Client: The target is a CRISPR-associated protein from Saprospirales.

Target sequence: MLLNLTNHPSPRWSDKQLAAANDQFGGVQDLPFPNIPSGATTEEVDALAEEYLQKVTEAAPAAVLLQGEFTFVYALTARLQAQGVAVVVGTSERNVEERDGKKIVQFDFVQFRAYPSTSKQKAST

Starting nanobody sequence: QLQLVESGGGLVQAGGSMRLSCAASRNIDDYVVGWHRQAPGKQRELVAKIVDDKLIYADSVKGRFTISRDNTKNTVYLQMNSLKVEDTAVYYCAAVLQGGPLFYWGQGTQVTVSS

Backbone model:
């Protein structure tokens, strides 16, 4: 399954995004994104990323959908990728429709995109 | 593109053993390969995977299950020993290119462990 580690719970996803998670990862499970206090230190964010690495391992996902506070996302992504866990984001297109003089803004899910691996080595053999 | 076909599932008594096989339609040397399972009413979960020759197991199966691969046959195996009723699930073979989001799945094979 896809472990949804974001502030957007899966019951509120579009049918398209739910279908994509089911087809690509065999389902979805939510893990609420932690609160990252604005006063937290780098060390505190790192410790929280270590805690959440354990939570992810216990859930045994195929991949993690990870979006939120940048420093936590960076720290956890590095740890997950080091263990061969795929880390993705959801991409969307912003569509604007006008109806009866009102602008209606919609975000339409497009795909799950992997975080690039900065430590990724091509298999040379 | 890549096709995966599982075999070896069936009915087994608790405490028994079973071996699953997954045949790939082409070379999978560059893929992260593994087994996932989905029990009734549960989410599909990782059982075991091979990452750069590291063998990674879910805590629930450590010491009982062994994953292996034969790259000359493009085949991945799951040896399951000391089976429990809780191991009853559909087992799926999976493959993904490192860093890529696209998983290839087999159709699944049913494993039923009776008490």

Consultant: The structures and binding outcomes here are all computed predictions, not assay results.

Client: Numbering sequentially along each chain, the first nanobody mutant is Lys49→Leu + Val51→Leu, in CDR2. Lys49 hydrogen-bonds to the backbone of target Gly84, and Val51 rests against that glycine. What is the expected affinity change?

Consultant: A large decrease, with no reliable bound arrangement. Leucine's side chain cannot donate lysine's hydrogen bond, which may matter, though either mutation could be responsible.

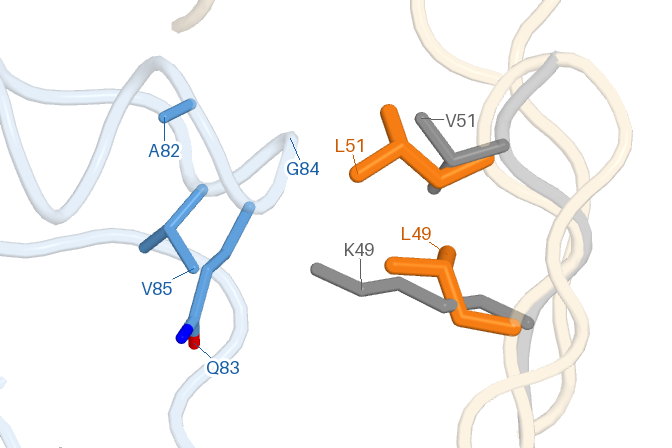
Lys49→Leu + Val51→Leu overlaid on the earlier pose, with old side chains gray, new ones orange, and target Ala82, Gln83, Gly84 and Val85 blue. Throughout, dashed lines are the polar contacts of just the one model drawn; the text follows the consensus of the predictions, so the two can differ.

Client: Does Lys49→Ser alone, replacing that donor to target Gly84, weaken the interaction?

Consultant: Yes, it is predicted to weaken greatly, leaving the binder's placement uncertain. Serine can hydrogen-bond, but is probably too short to reach the target backbone from here.

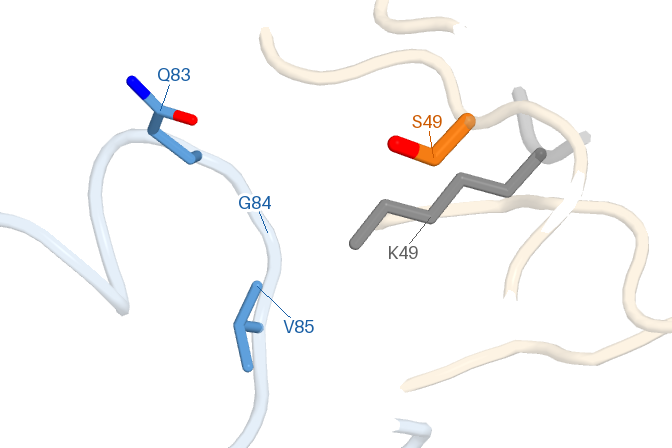
Lys49→Ser beside target Gln83, Gly84 and Val85.

Client: In CDR3, Gln98 lies against target Lys120, while Gly100 grazes target Ala86 and Ala114. What happens to binding with Gln98→Tyr + Gly100→Val?

Consultant: It likely drops sharply, and no dependable complex emerges. Valine may restrict a turn that glycine allows, but its effect cannot be separated from tyrosine's.

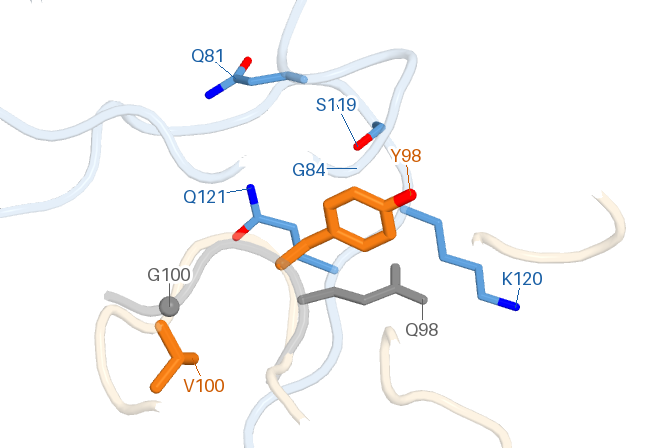
Gln98→Tyr + Gly100→Val near target Gln81, Gly84 and Lys120.

Client: Binder Ile56 only brushes target Gln83. How is affinity expected to change with Ile56→Gln?

Consultant: It is expected to fall steeply, with no well-defined docking. So faint a contact does not explain so large a loss.

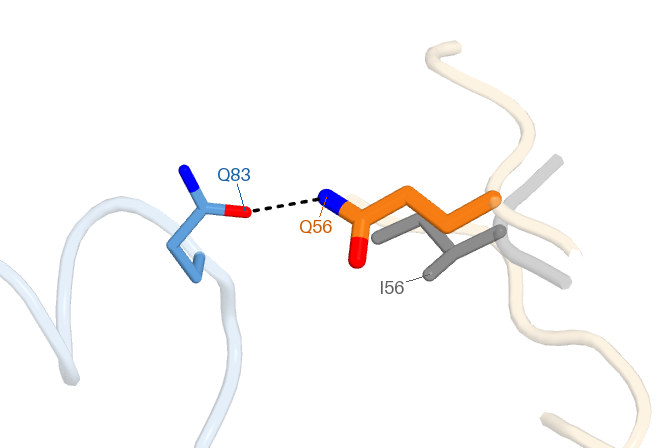
Ile56→Gln next to target Gln83.

Client: Lys49→Arg + Val51→Pro + Gln98→Trp changes both CDR2 contacts with target Gly84 and the CDR3 contact with target Lys120. Does it weaken the interaction?

Consultant: Yes, severely, according to the prediction, which cannot place the binder with confidence. Proline might distort CDR2, or either larger side chain might fit poorly.

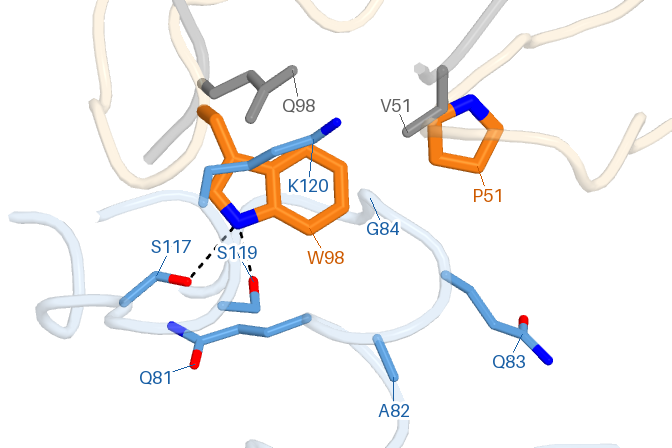
Gln98→Trp and Val51→Pro with target Gln83, Gly84 and Lys120.

Client: What happens with Val51→Ser + Gly100→Trp + Pro101→Phe? Val51 meets target Gly84, Gly100 skims target Ala86 and Ala114, and Pro101 sits on that same Ala114.

Consultant: Binding likely goes far down, and there are no trustworthy new contacts to inspect. Two aromatic rings replacing a glycine-proline pair could disrupt the CDR3 turn, while serine offers less nonpolar surface in CDR2.

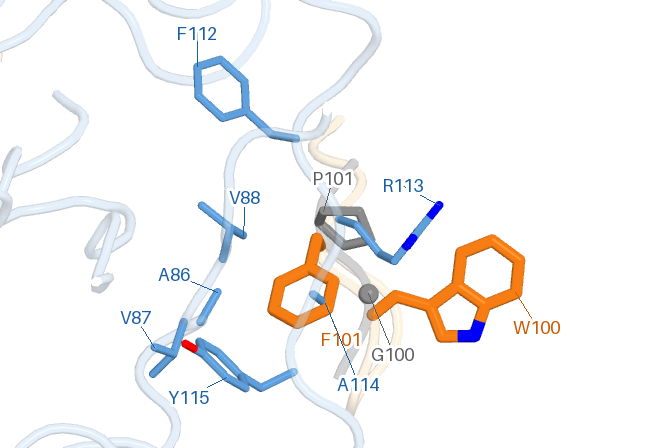
Pro101→Phe and Gly100→Trp superimposed on the earlier pose, near target Ala86, Val88, Phe112 and Ala114.

Client: Next is Asp30→Leu + Gln98→Thr + Phe103→Ile. Asp30, in CDR1, has no steady partner, Gln98 touches target Lys120, and Phe103 nestles against target Phe25, Ala62 and Ala86. What affinity change is expected?

Consultant: A large decrease, with the binding geometry unresolved. Isoleucine may cover that hydrophobic patch less well than a flat ring does, although the other mutations could contribute.

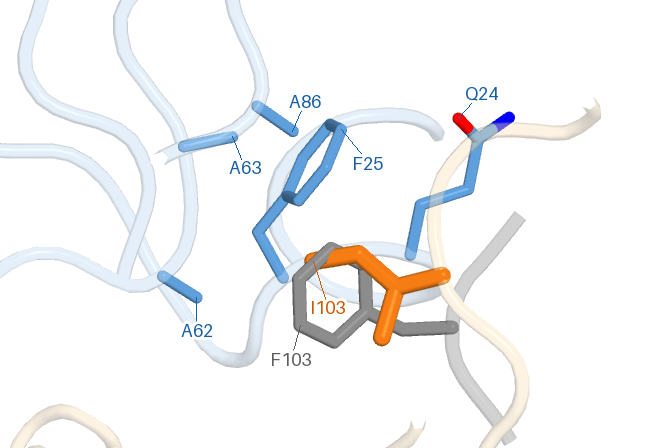
Phe103→Ile among target Phe25, Ala62 and Ala86.

Client: Does Pro101→Ala + Phe103→Asn weaken the interaction? It replaces the proline on target Ala114 and the ring on the target's Phe25 patch.

Consultant: Yes, the modelled interaction is much weaker and has no convincing pose. Small, polar asparagine is a poor match for a nonpolar patch, making it my main suspect, but the pair does not isolate it.

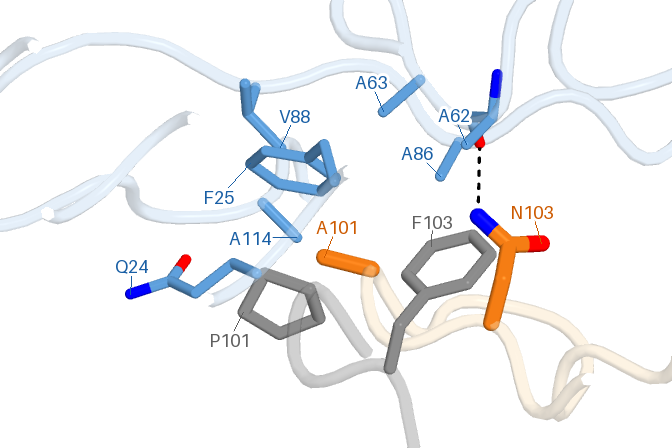
Pro101→Ala + Phe103→Asn with target Phe25, Ala62, Ala86 and Ala114.

Client: What happens to binding if those same contacts are changed by Pro101→Tyr + Phe103→Ser?

Consultant: It likely plummets, again without a settled orientation. Serine would presumably leave target Phe25 uncovered, and a ring at binder position 101 does not appear to compensate.

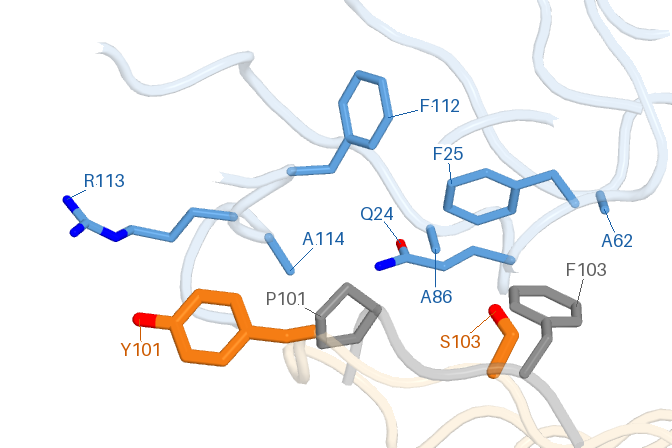
Pro101→Tyr + Phe103→Ser near target Phe25, Ala62, Phe112 and Ala114.

Client: Binder Gly99 lightly touches target Ala114 and Tyr115, and Pro101 leans on that alanine. What is the expected affinity change for Gly99→Phe + Pro101→Leu?

Consultant: A decrease, though milder than the earlier ones. Phe99 reaches target Gln81, Ser117 and Lys120, and Leu101 meets target Val88, Arg113 and Ala114. The added contacts do not account for the loss, a reminder that touching more of the target need not help.

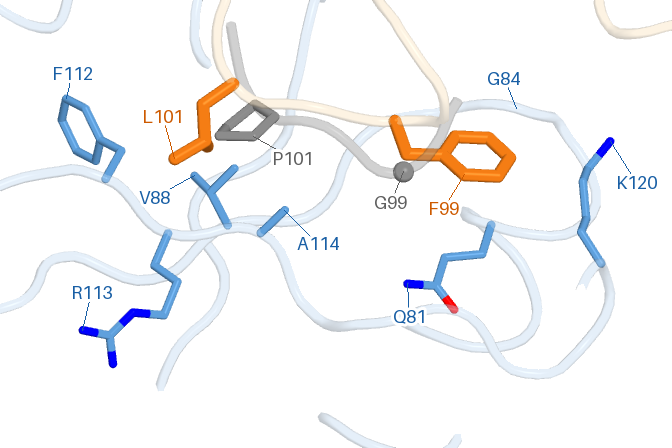
Gly99→Phe + Pro101→Leu with target Gln81, Val88, Arg113, Ala114 and Lys120.

Client: Does Gln98→Tyr + Pro101→Phe + Phe103→Gln weaken the interaction? The original residues contact the target at Lys120, Ala114 and the Phe25 patch, respectively.

Consultant: Yes, predicted binding is far weaker, and the model offers no credible complex. This fits a need for the ring at binder position 103, though the added bulk elsewhere may also hurt.

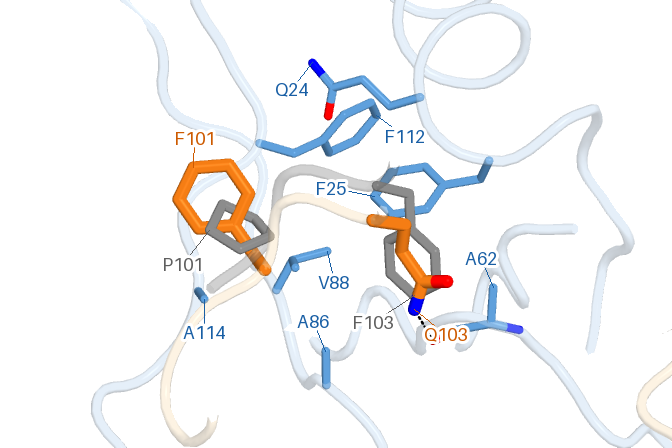
Pro101→Phe and Phe103→Gln beside target Phe25, Ala62, Val88 and Ala114.

Client: What happens to binding with Gly99→Phe alone, replacing the glycine that grazes target Ala114 and Tyr115?

Consultant: It likely goes up, and this replaces the starting nanobody as the best design so far. Phe99 lies against target Ala82 and Lys122, while its backbone hydrogen-bonds to target Ser117 and the backbone of target Gln81.

The whole binder shifts. Its Val32 takes over from Val51 on target Gly84, its Gln43 trades target Met1 for Gly27 and Gln29, and its Leu46 loses a backbone hydrogen bond to target Ala60. The gain may therefore reflect the new seating as much as the ring. It also shows that Pro101→Leu is unfavorable alongside Phe99.

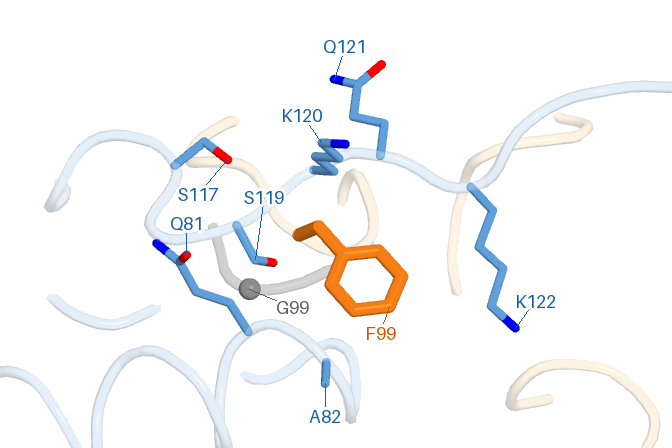
Gly99→Phe with the old binder laid onto the new pose, near target Gln81, Ala82, Ser117 and Lys122.

Client: With Phe99 carried forward, Gln98 touches target Ala82 and hydrogen-bonds to its backbone, while Phe103 contacts target Phe25 and Ala86. What affinity change is expected for Gln98→Tyr + Phe103→Tyr?

Consultant: A large decrease, with no clear binding mode. Tyr98 may lose glutamine's hydrogen bond, or Tyr103 may push a hydroxyl into nonpolar surroundings.

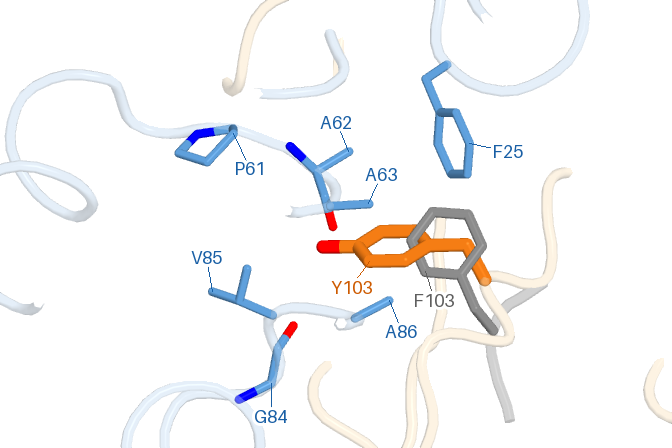
Phe103→Tyr overlaid on the earlier pose, among target Phe25, Ala62 and Ala86.

Client: Binder Lys49 now only brushes target Gln83 and Val85, Asp52 forms a salt bridge with target Lys122, and Gln98 bonds to target Ala82. Does Lys49→Gln + Asp52→Glu + Gln98→Asn weaken the interaction?

Consultant: Yes, the computed loss is large, and the placement is unreliable. The mutations at 52 and 98 preserve chemistry but alter reach, which could misalign both polar contacts. Removing the charge at 49 may matter too.

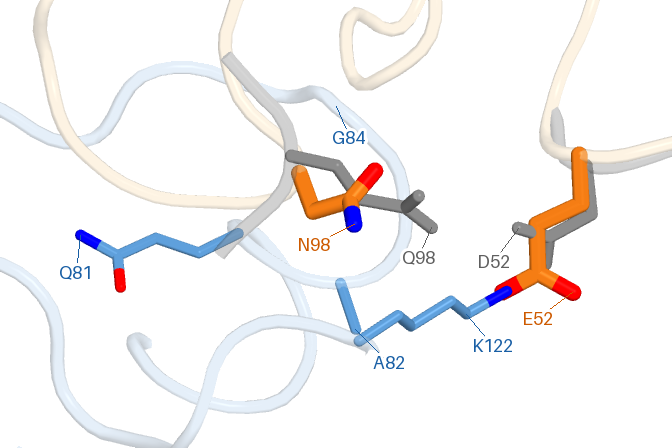
Gln98→Asn and Asp52→Glu superimposed on the earlier pose, with target Gln81, Ala82 and Lys122.

Client: What happens with Phe99→Leu + Pro101→Arg? Phe99 rests against target Ala82 and Lys122, and Pro101 now touches target Pro116.

Consultant: Binding likely falls a long way, with no dependable pose. Leucine may not support the shifted arrangement, and arginine puts a long, charged chain where compact proline constrains the loop.

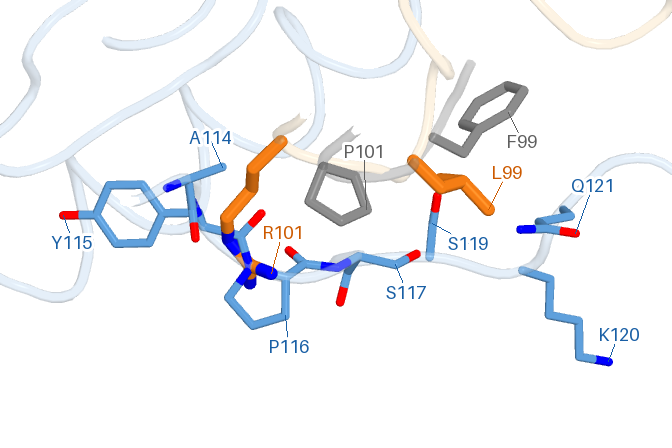
Phe99→Leu + Pro101→Arg laid onto the earlier pose, near target Ala114, Pro116 and Ser117.

Client: Asp52→Ser + Gln98→Arg + Gly100→Pro replaces the partners of target Lys122 and Ala82, plus a glycine skimming target Gln81 and Ser117. What is the expected affinity change?

Consultant: A steep decrease, leaving the new contacts uncertain. Serine cannot keep the salt bridge, and proline may force an unsuitable bend, but no single cause is isolated.

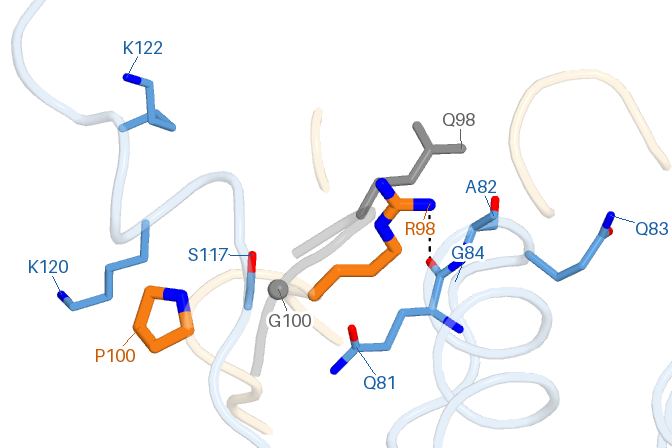
Gln98→Arg and Gly100→Pro with target Gln81, Ala82, Ser117 and Lys122.

Client: Does Val51→Phe + Gln98→Arg + Phe99→Gly weaken the interaction? Val51 currently touches target Gln83, Gln98 bonds to target Ala82, and Phe99 engages target Gln81, Ala82, Ser117 and Lys122.

Consultant: No, it is predicted to tighten, making this the best design so far. Phe51 spreads across target Ala82, Gln83 and Gly84. Arg98 only grazes target Ser119 and Lys120, and the restored Gly99 just reaches target Ala114.

The pose shifts again and recovers several starting contacts: binder Gln43 on target Met1, and hydrogen bonds from binder Leu46 and Lys49 to the backbones of target Ala60 and Gly84. Binder Val32 leaves target Gly84, and Gln43 leaves target Gly27 and Gln29. Broader coverage by Phe51 is a plausible source of the gain, though the mutations arrive together.

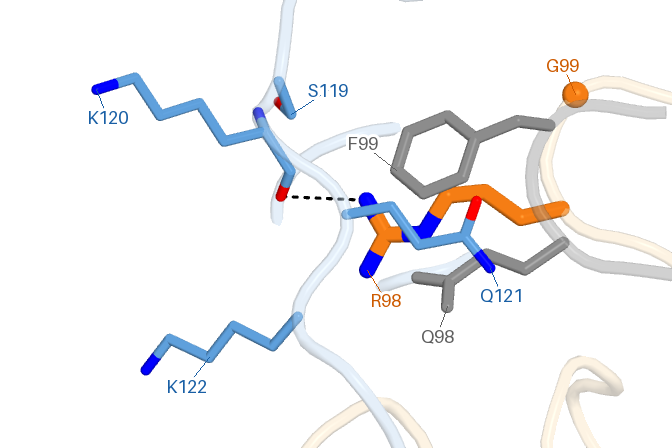
Phe99→Gly and Gln98→Arg with the old binder overlaid on the new pose, near target Ser119, Lys120 and Lys122.

Client: Building on that design, what happens with Arg98→Lys + Pro101→Ala? Arg98 has only those glancing contacts, and Pro101 is back on target Ala114.

Consultant: Binding likely goes up, so both mutations stay. Lys98 has no persistent partner, and Ala101 keeps the contact with target Ala114, so these contacts do not explain the gain. The loop may simply sit more comfortably. Since Ala101 is acceptable here, suspicion for the Pro101→Ala + Phe103→Asn loss falls more heavily on asparagine.

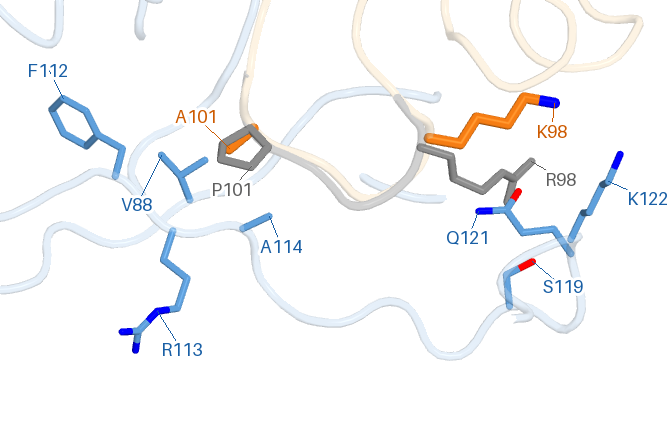
Arg98→Lys + Pro101→Ala near target Val88, Ala114, Ser119 and Lys122.

Client: Which design is best overall?

Consultant: That last one, with a confidently modelled interface and predicted binding far better than the start. Its net mutations are Val51→Phe + Gln98→Lys + Pro101→Ala.

Final sequence: QLQLVESGGGLVQAGGSMRLSCAASRNIDDYVVGWHRQAPGKQRELVAKIFDDKLIYADSVKGRFTISRDNTKNTVYLQMNSLKVEDTAVYYCAAVLKGGALFYWGQGTQVTVSS

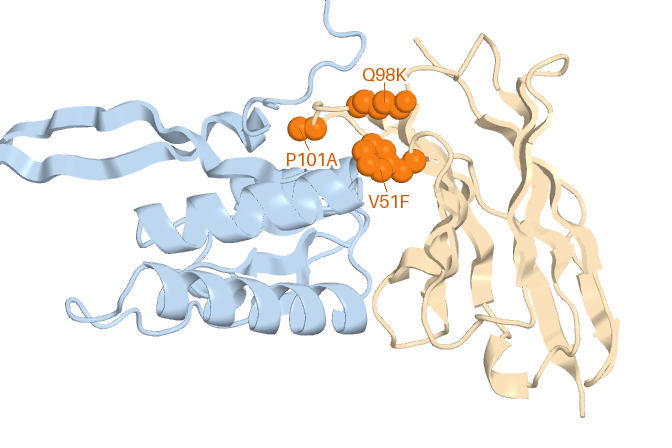
The final complex, with the target pale blue, the binder pale orange, and side chains that differ from the start as orange spheres.

Client: What does this target want from a binder?

Consultant: The predictions favor hydrophobic cover for target Phe25, Ala62, Ala63 and Ala86, supplied by binder Phe103 with help from Trp105 and His36. Every mutant replacing Phe103, even with tyrosine, fares far worse, though each carries other mutations.

They also favor hydrogen bonds to the target's backbone. In the framework, Gln43, Arg44, Leu46 and Trp105 bond to target Val28, Met1, Ala60 and Gln24, respectively, although no mutant tests them. In CDR2, Lys49 reaches target Gln83 and Gly84, and Lys54 reaches target Ala82. A long donor at binder position 49 with an aromatic ring at 51 appears to suit this stretch, and Ile56 is worth keeping despite its faint contact.

In CDR3, the favored design has small residues, Gly99, Gly100 and Ala101, with the alanine against target Ala114. Phenylalanine at 99 can help in a different pose, and Lys98 needs no steady target contact. The predictions argue against shortening Lys49 and, less directly, against replacing Gly100, adding bulk at 101 or giving up Phe103.